User: Here is the target, a YfbU family protein from Pseudomonadota: MKLSDGEKIIILMLTELHQKLQVDSEMEPDFLRSAIFNDMLWGIRWKYSGIPFSDAEDPEIVREVLDILDMWSCIERSYARLDSSGKESIKQCLGVLGDSPRFQGFDGNNESEYVGTALFLVNELERFVEFKGRGFNCHYPSIDMHRRMLSAFEQLRRKFTSAELSADQLLTILHEQIDPSNREARHST

Here is the starting minibinder: MNGLGKAIKDIGSNAKDIDYAIKDLKQQAEMAKIPADATKDKKKKKELEDLAKDYLEEVKELEKAKN

In silico complex, binder last:
């Protein structure tokens, strides 16, 4: 979805009138304003799926953030269901990074559009509500790590249709975050 | 400093379990060290190492709160 500057101003003024007049509408003024102020206009199509908007592709970053959040949701859920033997085997291989692995977010300084997209998905569109209340700003470069993990995750999902990951599958994915020597060997050429 | 220090403390204070928050902060510190070890930029390296130290300092504060 694209809006001209004039259309944005008109919508913002209409949302203010709706709030002041206490209009009972399915169109939520606070959401529409948030979508405009955060430049998340694709979210309007998601929120109001009953409106026959023109078919438009979401920005590529939205798909990437969705895939990263879906991967981390699966990682956390699968880890929580492991028995103590499976959890201990991951911890022995990965140390601190294998001890209750959690989504830490993105770099708010250099990856701010990823932080903003994740916040909008979770707080405004109420997707992945298990991440609600977390800080999504980890303050360190993260996107290359998430992409390496996602590559391993997608390869496993093609071969296995289970909703939950085994301990060995989790270890394969989580290993992509803590082996910088293998990363340097891959990228040194 | 106030923005980063507040974000670190918000992670710790929003956790329902102090042990869970400690594990989370230790993990954050390790995640910051990975790009710190990879970068050739001495300024960026020091910033990331200082970030890891800030996470571990909050761990110490939470460990005191368990007493």

Where do they meet?

Advisor: Every structure and outcome here is predicted, not measured. Binder helix 2 supplies most of the interface. Its Q27 hydrogen-bonds to the target backbone at V96 and R102, while its M31 nestles among target L97, Y140, M145 and Q177. Helices 1 and 3 add contacts around target H139.

User: What does P35->D do in round 1?

Advisor: It ranks lower than the start. Proline rests against target P141, whereas the aspartate variant has no reliable placement. A charge probably suits this nonpolar spot poorly.

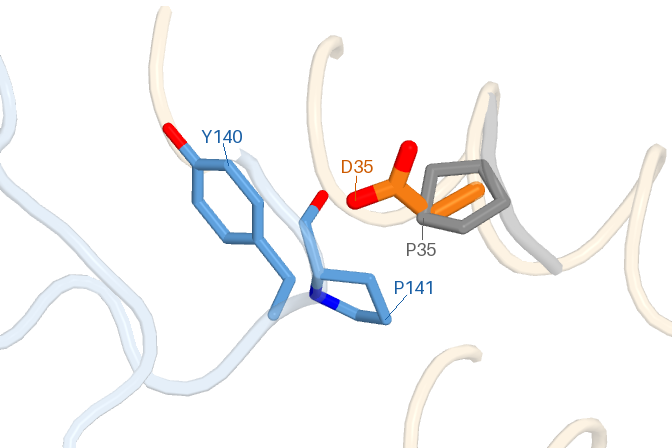
P35->D on the earlier pose near target Y140 and P141, with the old side chain gray, the new orange and target residues blue. Only one of the repeated predictions is pictured each time, with dashes for its possible hydrogen bonds; the text follows the consensus of the predictions, so the two can differ.

User: And P35->V?

Advisor: Predicted affinity rises sharply, making this the running best. Valine keeps the contact with target P141, and binder Q27 gains hydrogen bonds to the backbone of target D99 and S100, though binder L4 and L51 lose some packing. Replacing proline may regularize helix 2 while valine, unlike aspartate, keeps the spot nonpolar.

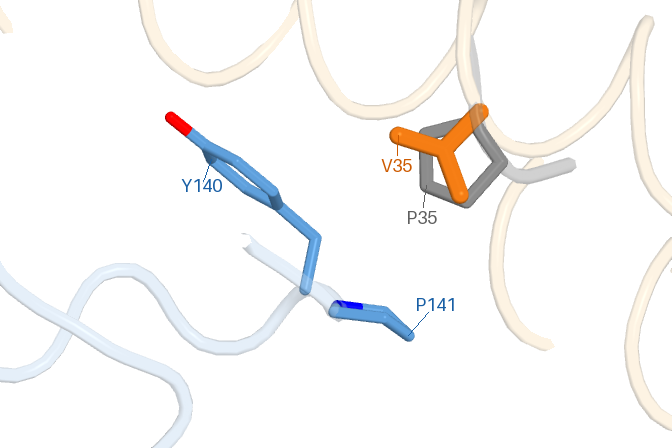
P35->V beside target Y140 and P141.

User: Building on V35, what about D24->T + Q28->M?

Advisor: The pair ranks far lower. Binder D24 forms a salt bridge with target R102, and Q28 lies against target Q104. With both replaced, no convincing complex emerges, and neither mutation can be singled out.

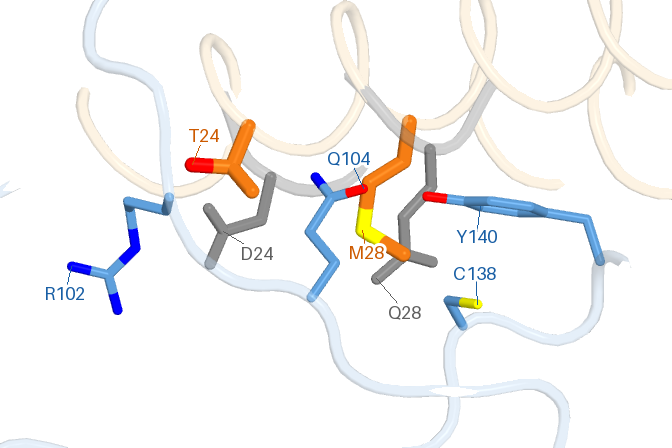
D24->T + Q28->M on the earlier pose, near target R102 and Q104.

User: How does D24->Y fare?

Advisor: It is predicted to diminish binding. Tyrosine leans on target Q104, but the salt bridge to target R102 goes, as does binder Q27's bond to that residue's backbone. The bulky ring may disturb this polar network.

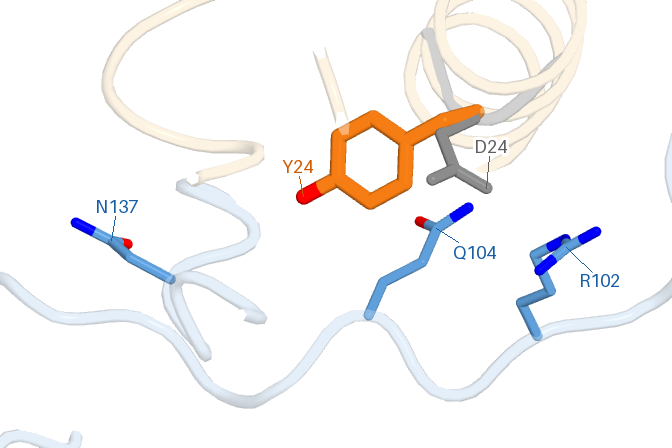
D24->Y with target R102, Q104 and N137.

User: What about K23->R + K26->R?

Advisor: Predicted affinity holds about level. Binder position 23 trades a salt bridge with target D99 for packing against S100, and position 26 still only grazes target V96. A new hydrogen bond from binder Q28 to target Q104 may compensate.

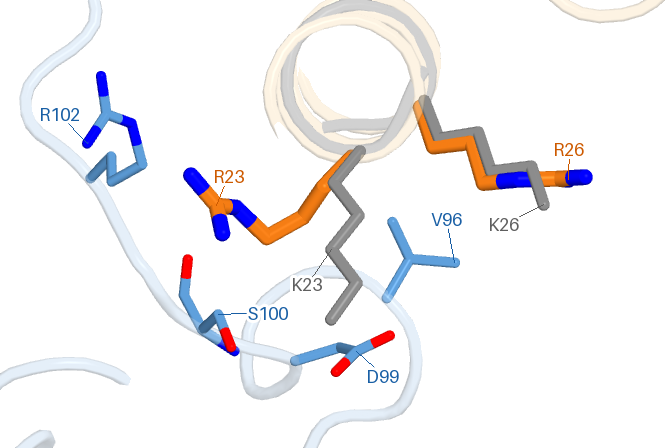
K23->R + K26->R near target V96, D99 and S100.

User: And Q28->I?

Advisor: It is predicted to be harmless. Isoleucine keeps the contact with target Q104 and also reaches Y140, but the added packing brings no clear benefit, so Q28 stays.

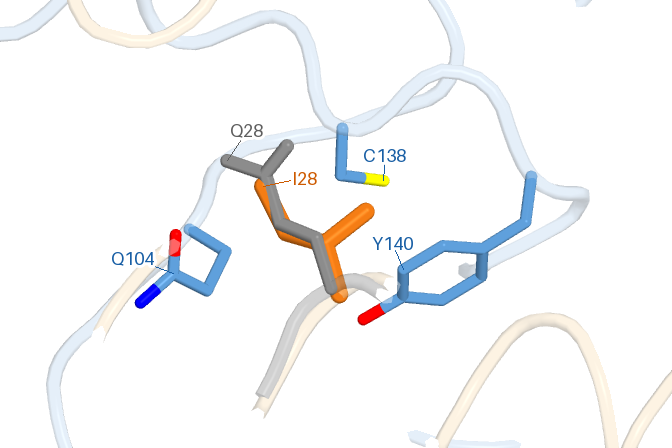
Q28->I with target Q104, C138 and Y140.

User: What happens with Q27->D?

Advisor: Predicted affinity falls steeply. Glutamine hydrogen-bonds to target Q104 and the backbone of D99, S100 and R102, while the variant cannot be placed with confidence. Aspartate is shorter and cannot donate hydrogen bonds to backbone carbonyls, which likely explains the loss.

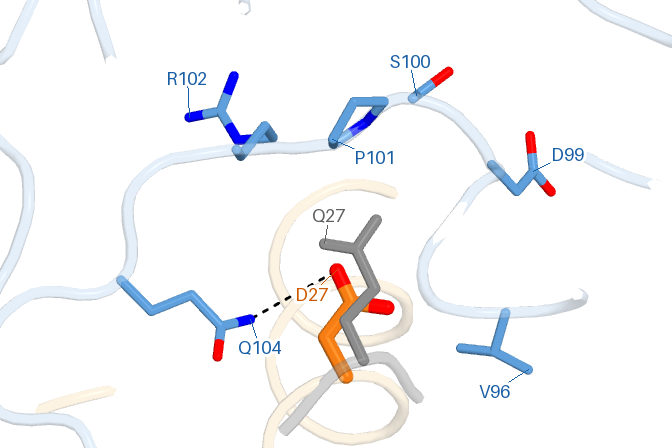
Q27->D beside target V96, D99, S100, R102 and Q104.

User: How about E30->F?

Advisor: It ranks lower. Phenylalanine keeps glutamate's contacts with target V96 and L97 and adds R186, so packing does not explain the drop. An acid may be preferable near that arginine.

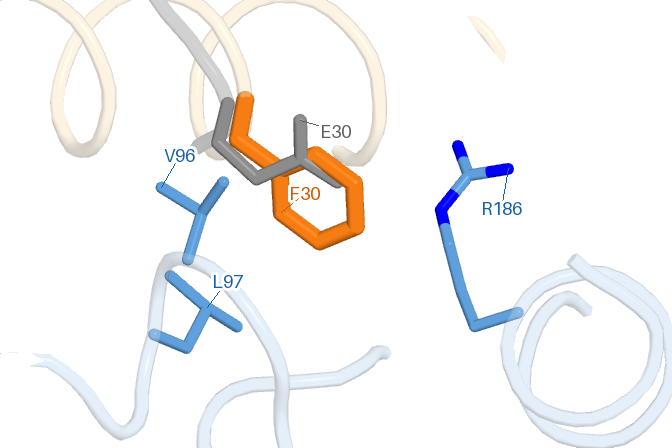
E30->F with target V96, L97 and R186.

User: What does N14->F do on helix 1?

Advisor: The ranking hardly moves. Asparagine has no stable partner, and the ring merely brushes target R102, G133 and R134, suggesting a peripheral position.

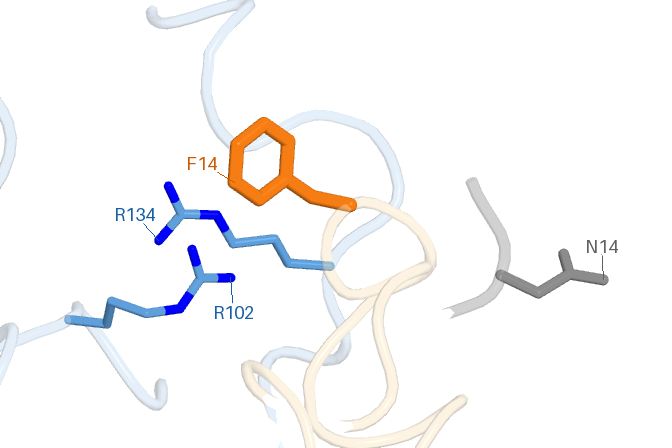
N14->F near target R102 and R134, with the old binder overlaid on the new pose.

User: And D24->E in round 10?

Advisor: It ranks alongside the running best. Aspartate's salt bridge gives way to faint contacts with target R102, F103 and Q104. The bridge itself therefore looks dispensable, and tyrosine's problem may be its bulk or lack of charge.

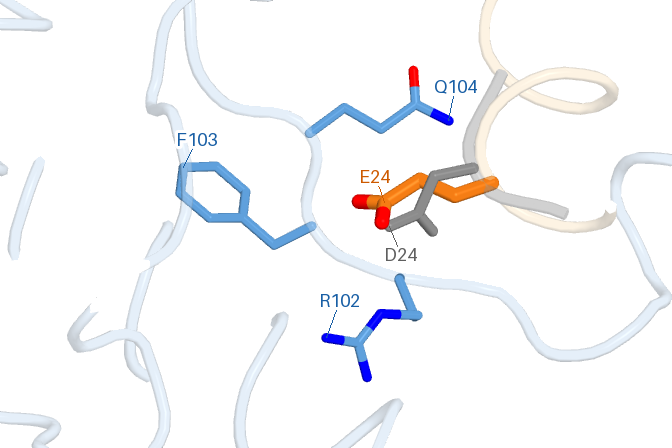
D24->E with target R102, F103 and Q104.

User: What about A38->S?

Advisor: Predicted binding is essentially unchanged. Alanine sits against target D179, whereas serine skims N182. This edge seems to accept either small side chain.

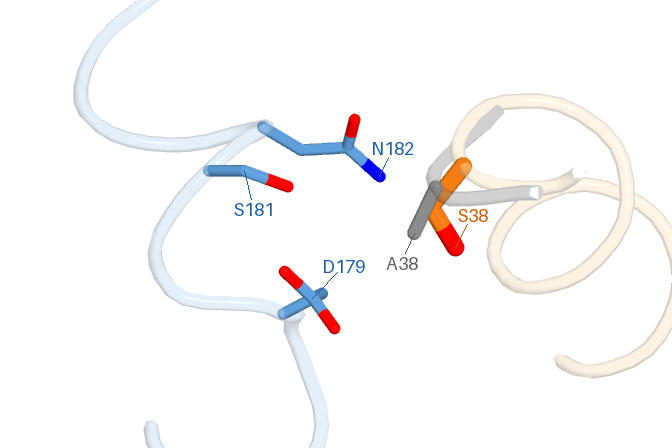
A38->S near target D179, S181 and N182.

User: How does Q28->R + M31->A compare?

Advisor: It is predicted to be very harmful. Binder Q28's contact with target Q104 and M31's seat among L97, Y140, M145 and Q177 give way to an uncertain placement. Alanine would leave that pocket largely empty, but this round cannot separate the mutations.

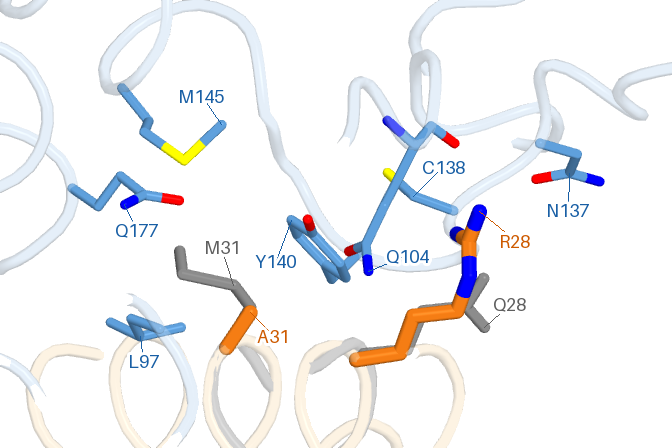
Q28->R + M31->A on the earlier pose, near target L97, Q104, Y140 and M145.

User: And Q28->F + A38->M?

Advisor: This pair ranks far lower. The original residues touch target Q104 and D179 respectively, and the variant finds no dependable fit. Either larger side chain could crowd the interface.

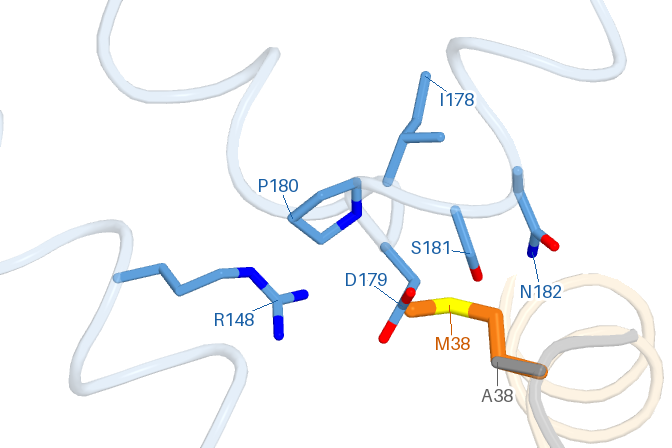
A38->M on the earlier pose, near target I178, D179 and N182.

User: What comes of D24->E + L48->I?

Advisor: Predicted affinity falls. Binder E24 makes only glancing contacts in place of the salt bridge, and position 48 leaves target Y140 to graze P141, although binder L51 picks up Y140. Since D24->E alone is neutral, the likely cause is isoleucine's different branching, alone or in combination.

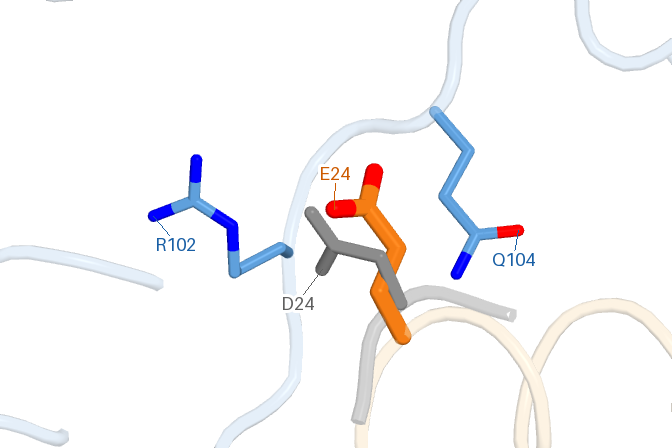
D24->E beside target R102 and Q104.

User: What about A7->E?

Advisor: It is predicted to boost binding, and joins V35 in the running best. Alanine makes no lasting contact, but glutamate reaches from helix 1 to hydrogen-bond with target N137 and H139, plausibly anchoring that helix. Binder L4 also regains target H139, and D24 packs against target R102.

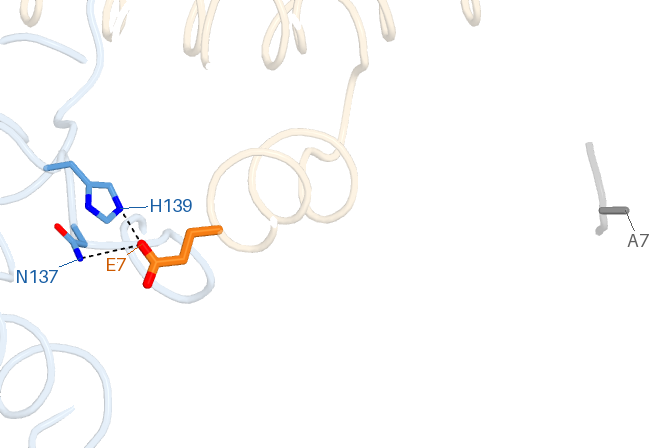
A7->E with target N137 and H139, the old binder overlaid on the new pose.

User: On that design, what does Q28->F do?

Advisor: It ranks far lower. Glutamine rests on target Q104, while the phenylalanine variant has no trustworthy pose. Since isoleucine is tolerated, the rigid ring is a likelier problem than hydrophobicity, and it could suffice to explain the drop seen with A38->M.

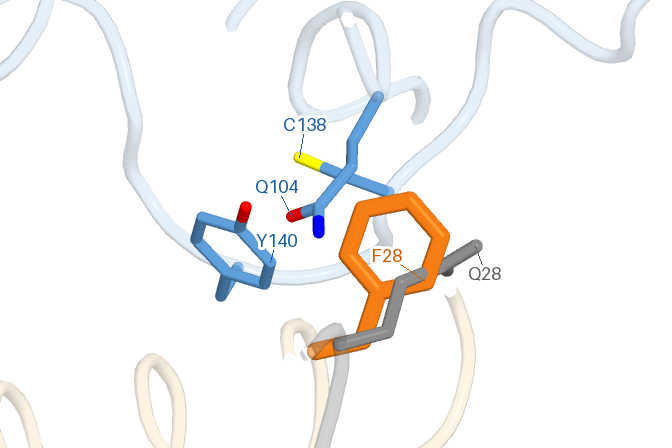
Q28->F on the earlier pose, near target Q104, C138 and Y140.

User: And Y20->Q + Q28->R?

Advisor: Together they are predicted to be helpful, and both enter the running best. Binder Y20 has no steady partner at this stage, whereas Q20 hydrogen-bonds to the backbone of target S100 and lies against R102. Binder R28 keeps the packing on target Q104 and adds bonds to the backbone of Q104 and G135. Either may drive the gain. Arginine's fit here also points toward M31->A as the trouble in round 12.

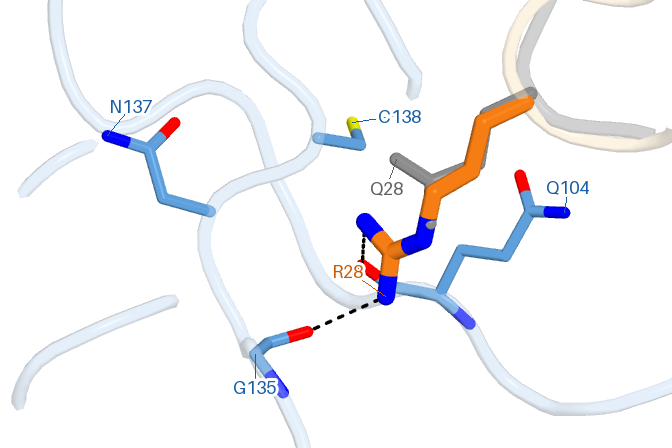
Q28->R with target Q104, G135, N137 and C138.

User: What happens with M31->S?

Advisor: Predicted affinity plunges. Methionine fills the pocket lined by target L97, Y140, M145 and Q177, but small, polar serine holds no consistent contact. The binder shifts, and its Q20 and Q27 lose bonds to the target backbone, suggesting that methionine anchors the whole arrangement.

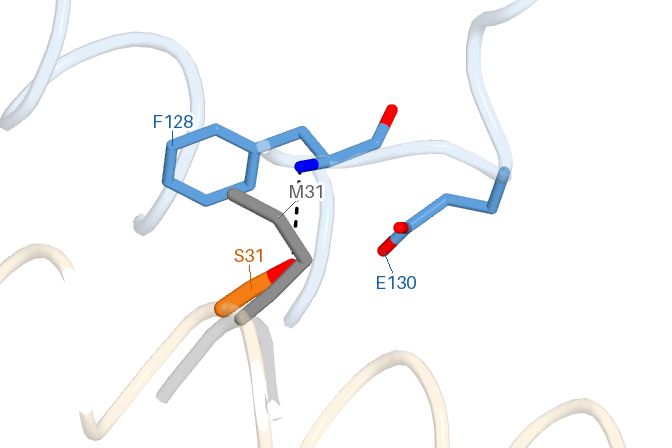
M31->S near target F128 and E130, with the old binder overlaid on the new pose.

User: Which design ranks highest overall?

Advisor: The one carrying A7->E + Y20->Q + Q28->R + P35->V, which ranks far above the start and has a confidently predicted interface.

Its sequence is: MNGLGKEIKDIGSNAKDIDQAIKDLKQRAEMAKIVADATKDKKKKKELEDLAKDYLEEVKELEKAKN

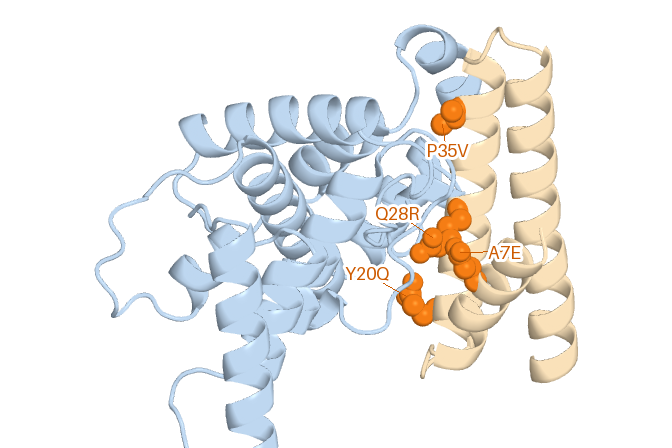
The final complex, with the target pale blue, the binder pale orange and side chains changed from the start as orange spheres.

User: What does this target want from a binder?

Advisor: The predictions favor a helix that combines nonpolar packing with hydrogen bonds to the target's loop backbone. For packing, they favor methionine at binder position 31 in the pocket, valine at 35 against target Y140 and P141, and probably leucine at 48 from the neighboring helix.

For polar contacts, they favor glutamine at 27 along the target's D99 to R102 loop, glutamine at 20 together with arginine at 28, and glutamate at 7 reaching target N137 and H139. Glutamate at 30 pairs with target R186 in the final model, and either acid serves at 24. Positions 14, 23, 26 and 38 tolerate some change without gaining from it.

They argue against aspartate at 27 or 35, proline at 35, a small side chain at 31, and aromatic rings at 24, 28 or 30.